Biochemist: The target is a YlxR domain-containing protein from Eubacteriales: MNRNGLRYGGCELQKKIPLRMCVGCREMRPKRELVRVVCSKDGQISVDLTGKAAGRGAYVCPTEECLKKAVKTRALERAFSQKIEPEVFDRLAAQVEHSKTEPQNSAEEKREAVPDSPNSSANNKEG

The starting binder is a nanobody, numbered sequentially: EVQLVESGGGLVQPGGSLRLSCTASGMDLSSYDMGWYRQAPGNQRELAATISSEGITNYADSVKGRFTISRDKNTVYLQMNSLKPEDTAVYYCHLLIFDGGDVSMEYWGQGTQVTVSS

Backbone model:
Amino acid sequence: MNRNGLRYGGCELQKKIPLRMCVGCREMRPKRELVRVVCSKDGQISVDLTGKAAGRGAYVCPTEECLKKAVKTRALERAFSQKIEPEVFDRLAAQVEHSKTEPQNSAEEKREAVPDSPNSSANNKEG
Amino acid sequence: EVQLVESGGGLVQPGGSLRLSCTASGMDLSSYDMGWYRQAPGNQRELAATISSEGITNYADSVKGRFTISRDKNTVYLQMNSLKPEDTAVYYCHLLIFDGGDVSMEYWGQGTQVTVSS
């Protein structure tokens, strides 16, 4: 709840949305506009669609351009302190593309409060 | 807004030593992941040494035993001993800031030139 001269009963400004840097283009964007890439304790690197996967995270715009920049500049390697095999980037690119173009798994989250069953829209937490 | 400032570079003969320093005004650097990276002409910027927020250090194989990264509250250092012509590069200070385990910001300094030449 923020009283910055703005107001509506029970309504909050979208200014509360946290910003994160895209490690590809290096621009600050709302966290919801970015895709989280996570590195687990075991060194497994994947797209985290839930936002809850354990491990170190880094954010990237959901575009091939920004993912390629993150690869070329080794930004993800610096974020995760490890080398990243080329095929990992191919998988990440495919995962990013699927999250945009085939939204079966998460497309309807826009409607609020879809039952918070772990097996509904969040069933992709492994993948 | 963070500005990292490197100093201590210069011209040195093979076998010599230099100590690089990196500061950011008003900032306690002991709590962040920091490092030194270097870039020779025509090459990509590469890791030389890093120090985690917990004090864990890591070194490139090419500098192990010769370089030491350390820090105090306001300054991160790179002690470079037994310098070789291959160490000639611009050295950049690097800072990662995490928020809740996620990279929040990444900063680079402007770089300081190290030249090892007879």

Structural biologist: Every structure and effect here is predicted; nothing is measured.

Biochemist: In the binder's CDR3, Phe98 rests against target Arg56, Gly101 hydrogen-bonds backbone to backbone with Gly57, and Ser104 grazes Met21 and Met28. True or false: F98G, G101D and S104N change binding very little.

Structural biologist: False; predicted binding deteriorates. Asp101 keeps the backbone bond and Asn104 engages target Arg20 and Met21, but Gly98 leaves Arg56 uncovered, a possible cause.

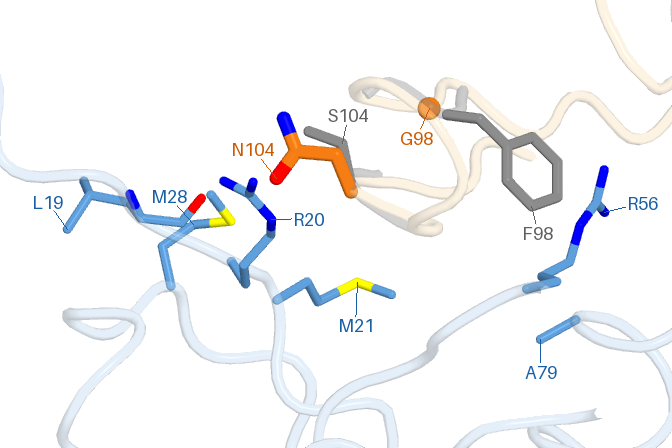
S104N and F98G near target Arg20, Met21 and Arg56, with old side chains gray, new ones orange and target residues blue. Only one of the repeated predictions is pictured each time, with dashes for its possible hydrogen bonds; the description keeps to bonds found in a majority of the models.

Biochemist: Binder Asp33, in CDR1, forms a salt bridge with target Arg56. What's the likely effect of D33N with F98Y and S104G?

Structural biologist: Likely a large loss, with no reliable binding pose. Neutralizing Asp33 may contribute, but the mutations aren't separable.

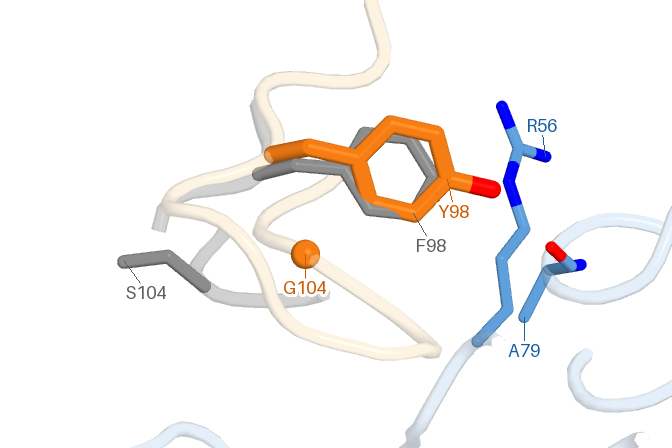
F98Y and S104G overlaid on the earlier pose, near target Arg56 and Ala79.

Biochemist: Binder Asp99 pairs with target Arg20. Do D99I and G101D weaken or strengthen the grip?

Structural biologist: They weaken it greatly in the prediction, leaving the placement uncertain. Isoleucine cannot balance arginine's charge, which may matter.

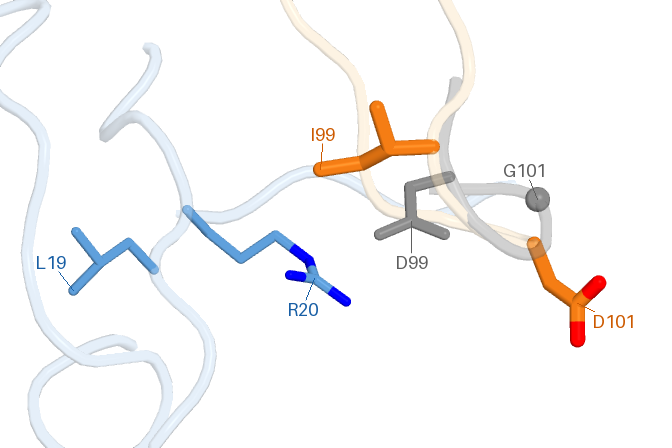
G101D and D99I overlaid on the earlier pose, near target Leu19 and Arg20.

Biochemist: Binder Glu106 forms salt bridges with target Arg26 and Arg78, plus a backbone bond to Arg26. True or false: S104Y with E106A makes little difference.

Structural biologist: False; computed binding drops sharply. Tyr104 lies against target Arg20 and Met28, and Ala106 against Met21, but this packing apparently cannot replace both salt bridges.

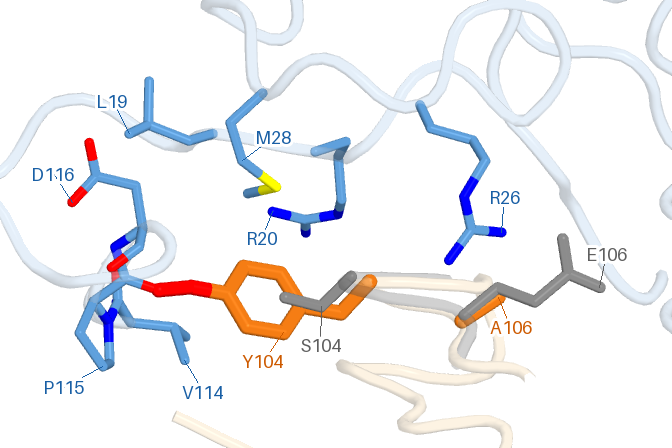
S104Y and E106A near target Arg20, Arg26 and Met28, with the old binder overlaid on the new pose.

Biochemist: Binder His94 leans on target Arg78, and Met105 on Met28. What should we expect from H94L, F98D and M105I?

Structural biologist: A large predicted loss. Asp98 pairs with Arg56 and Ile105 still meets Met28, but Leu94 hardly reaches Arg78 and the binder shifts. An added salt bridge may not compensate for a disturbed fit.

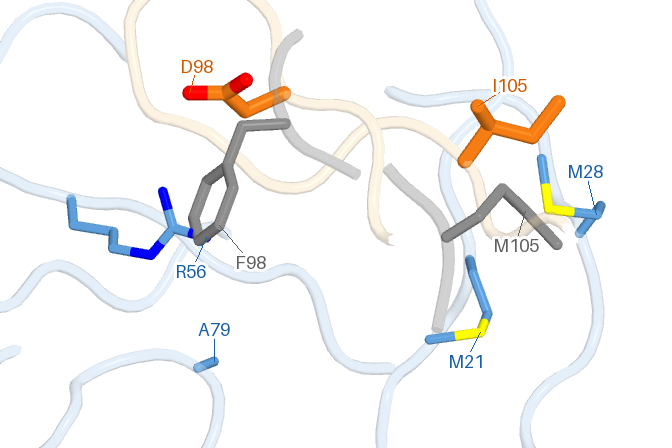
F98D and M105I near target Met21, Met28 and Arg56.

Biochemist: Do H94W, M105Q and E106Q loosen or tighten the hold?

Structural biologist: They are expected to loosen it greatly, and no trustworthy pose emerges. Extra bulk, added polarity and lost charge are all suspects.

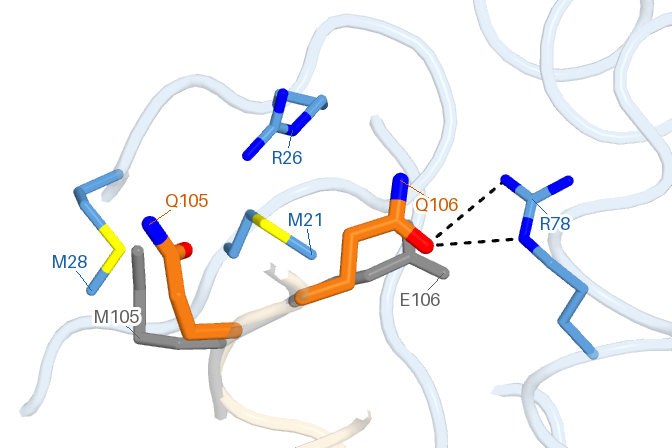
E106Q and M105Q near target Arg26, Met28 and Arg78.

Biochemist: Binder Val103 bonds to target Gly57's backbone and nestles against Ala58 and Ala79. True or false: D33N, D99P and V103T leave binding much the same.

Structural biologist: False; modelled binding is far worse, with no dependable pose. Removing two acids that face arginines could explain it, as could proline's constraint on the loop.

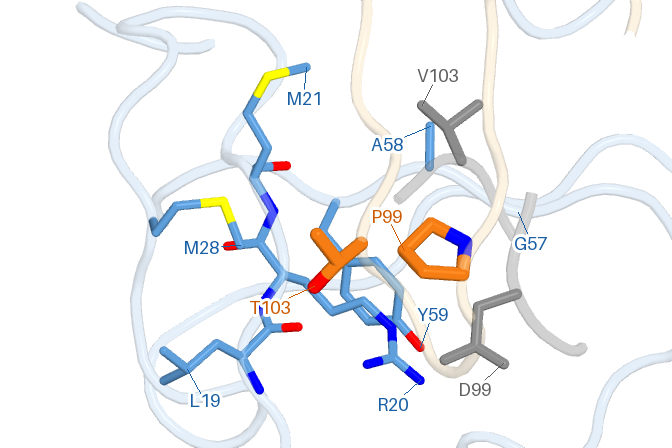
V103T and D99P overlaid on the earlier pose, near target Arg20, Gly57 and Ala58.

Biochemist: What's the likely effect of V103E and M105Y?

Structural biologist: Likely a large loss, again without a credible pose. A charge beside the target's alanines may be costly, or tyrosine may fit poorly.

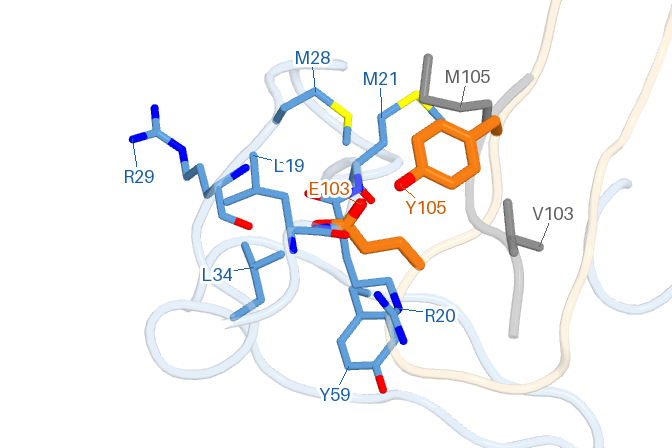
V103E and M105Y overlaid on the earlier pose, near target Met21, Met28 and Tyr59.

Biochemist: Binder Asp102 pairs with target Arg36 and both touches and hydrogen-bonds Gly57 and Tyr59. Do F98L, D102S and E106D weaken or strengthen the grip?

Structural biologist: Neither; the predicted grip is essentially unchanged. Leu98 still covers Arg56, Ser102 offers Arg36 only a hydrogen bond, and Asp106 holds Arg26 but releases Arg78. Gains and losses may cancel. We still keep the starting design.

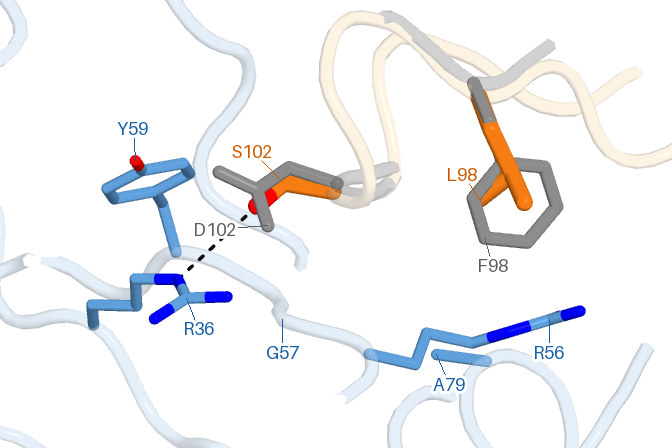
D102S and F98L near target Arg36, Arg56 and Tyr59.

Biochemist: True or false: F98L and E106D alone change little.

Structural biologist: False; predicted binding improves, making this the best design so far. Leu98 and Val103 contact target Arg56, while Asp106 pairs with Arg26 and touches Met21. Gly101's backbone bond goes. Neither mutation can be credited alone, but the previous candidate differs only by D102S, suggesting that Asp102's charge helps.

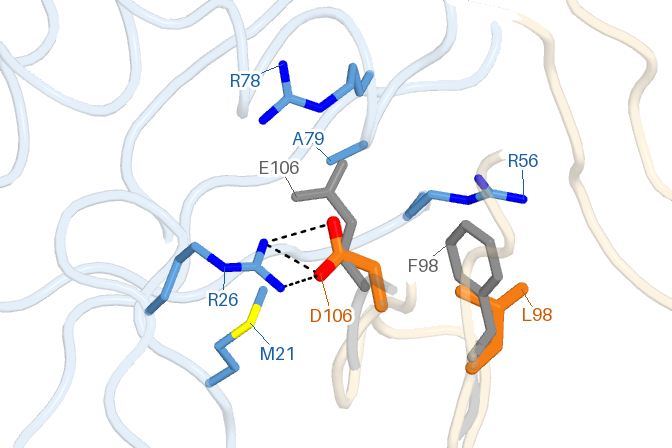
E106D and F98L near target Met21, Arg26 and Arg56.

Biochemist: In that design, binder Gly101 only brushes target residues 55 to 57, and Met105 sits against Met21 and Met28. What do G101D and M105E add to it?

Structural biologist: Likely a loss in binding. Asp101 restores the backbone bond to Gly57, but Glu105 loses Met28. A carboxylate probably suits that greasy patch poorly.

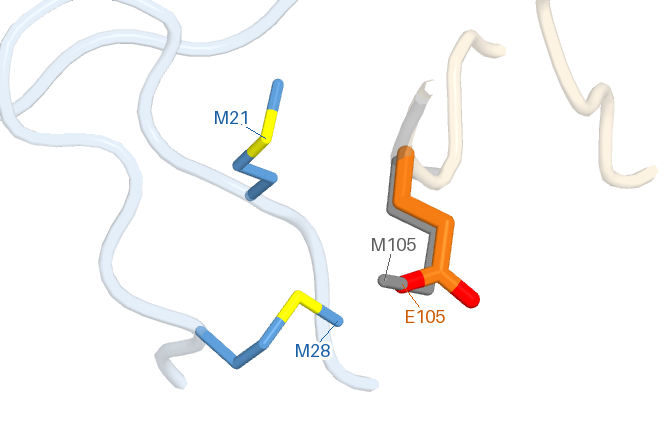
M105E near target Met21 and Met28.

Biochemist: Binder Asp28 and Ile97 have no lasting target contact. Do D28T, I97L and G101D loosen or tighten the hold?

Structural biologist: They tighten it in the prediction, and we carry all three forward. Asp101 bonds to target Gly57's backbone as Asp102 lets go of it. Thr28 and Leu97 make no steady contact, so the cause of the gain is unclear, especially as G101D also appears in poorer candidates.

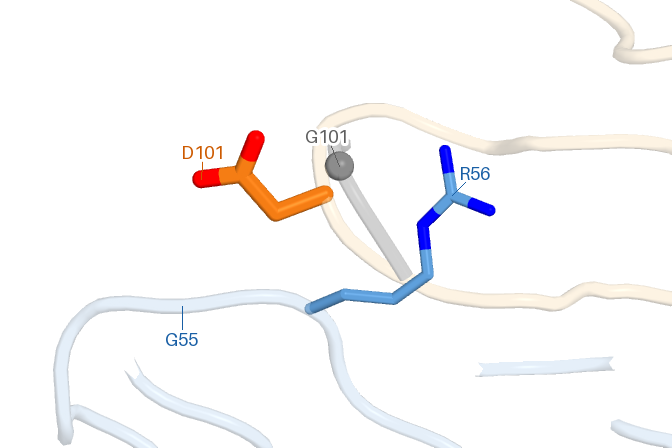
G101D near target Gly55 and Arg56.

Biochemist: Binder Leu96 now touches target Ala79, Ser104 bonds to Met21's backbone, and Asp106 holds Arg26. True or false: L96E, S104V and D106F barely alter the best design so far.

Structural biologist: False; computed binding deteriorates. Glu96 pairs with target Arg56 while Asp33 loses it, and Val104 keeps the backbone bond. Phe106 packs broadly, including against Arg78, but forfeits the Arg26 salt bridge. Binder Tyr37 and His94 lose Arg78, and binder Arg45 approaches it, probably adding repulsion.

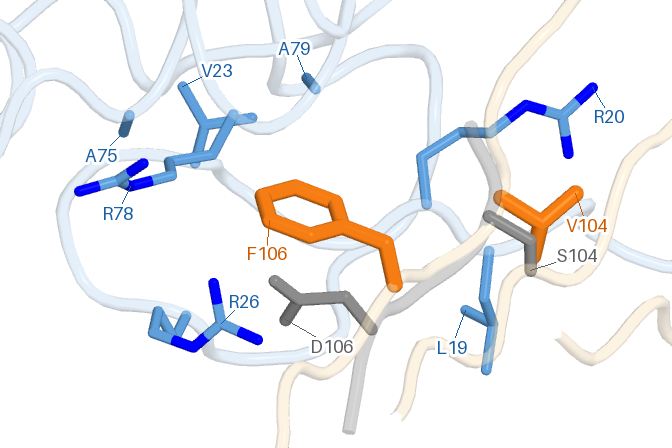
D106F and S104V near target Arg20, Arg26 and Arg78.

Biochemist: Binder Leu98 lies against target Arg56. What's the likely effect of L96R and L98G?

Structural biologist: Likely a large loss, with the placement unresolved. Adding positive charge near target arginines while removing nonpolar packing could be responsible.

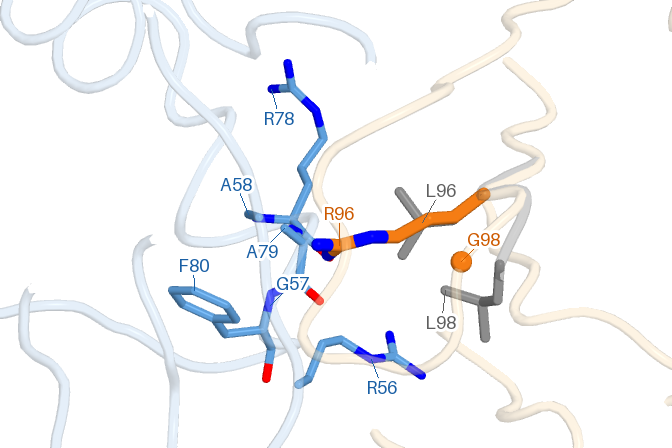
L96R and L98G overlaid on the earlier pose, near target Arg56, Arg78 and Ala79.

Biochemist: Binder Asn58, in CDR2, bonds to target Ser81's backbone, and Asp102 now bridges Arg20 and Arg36 while bonding to Tyr59. Do N58Y and D102V weaken or strengthen the grip?

Structural biologist: They weaken it greatly in the model. Tyr58 merely skims Ser81, Val102 keeps only packing against Tyr59, and binder residues 99, 104 and 105 lose contacts. Asp106 gains Arg78, but the lost polar network probably outweighs that.

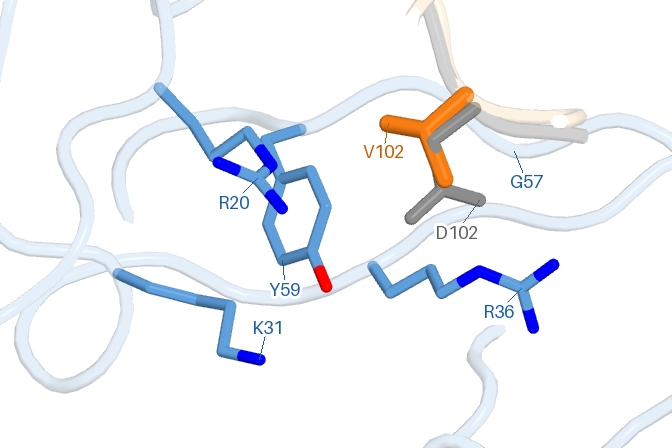
D102V near target Arg20, Arg36 and Tyr59.

Biochemist: Binder Asp101 and Ser104 bond to the backbones of target Gly57 and Met21. True or false: L98Q, D101L and S104F change little.

Structural biologist: False; predicted binding declines. Phe104 keeps its bond and reaches Met28, but Leu101 trades its bond for contact with Gly55, and Gln98 scarcely meets Arg56. Either loss could matter, although Asp102 regains Gly57.

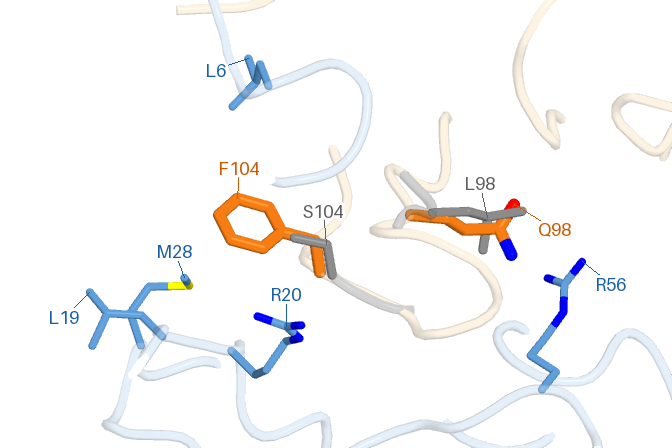
S104F and L98Q near target Arg20, Met28 and Arg56.

Biochemist: Which design comes out best overall?

Structural biologist: The one carrying D28T, I97L, F98L, G101D and E106D, confidently placed and predicted to bind far better than the start: EVQLVESGGGLVQPGGSLRLSCTASGMTLSSYDMGWYRQAPGNQRELAATISSEGITNYADSVKGRFTISRDKNTVYLQMNSLKPEDTAVYYCHLLLLDGDDVSMDYWGQGTQVTVSS

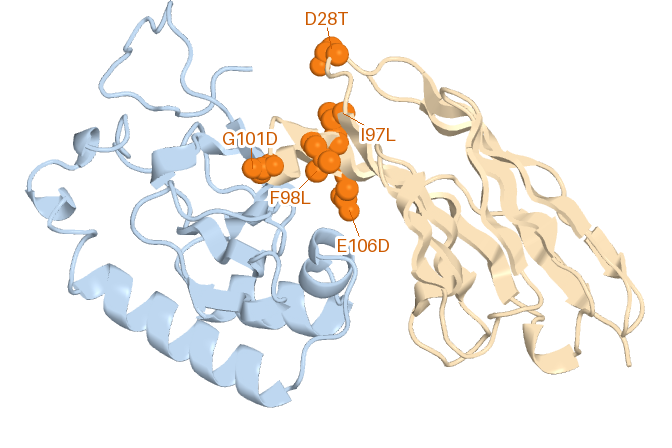
The final complex, with the target pale blue, the binder pale orange and mutated side chains as orange spheres.

Biochemist: What does this target want from a binder?

Structural biologist: The predictions favor acids facing its arginines: binder Asp33 at Arg56, Asp99 at Arg20, Asp102 at Arg20 and Arg36, and Asp106 at Arg26. They favor nonpolar side chains in between, with Leu96 and Val103 on target Ala79, Leu98 on Arg56, and Met105 on Met21 and Met28. Binder Tyr37, His94 and Trp108 flank target Arg78, while the backbones of residues 101, 103 and 104 bond to target Gly57 and Met21.

Most mutations come in groups, so individual blame is tentative. Still, the predictions argue against neutralizing those acids, charging positions 96, 103 or 105, putting glycine or a polar residue at 98, or trading salt bridges for extra packing.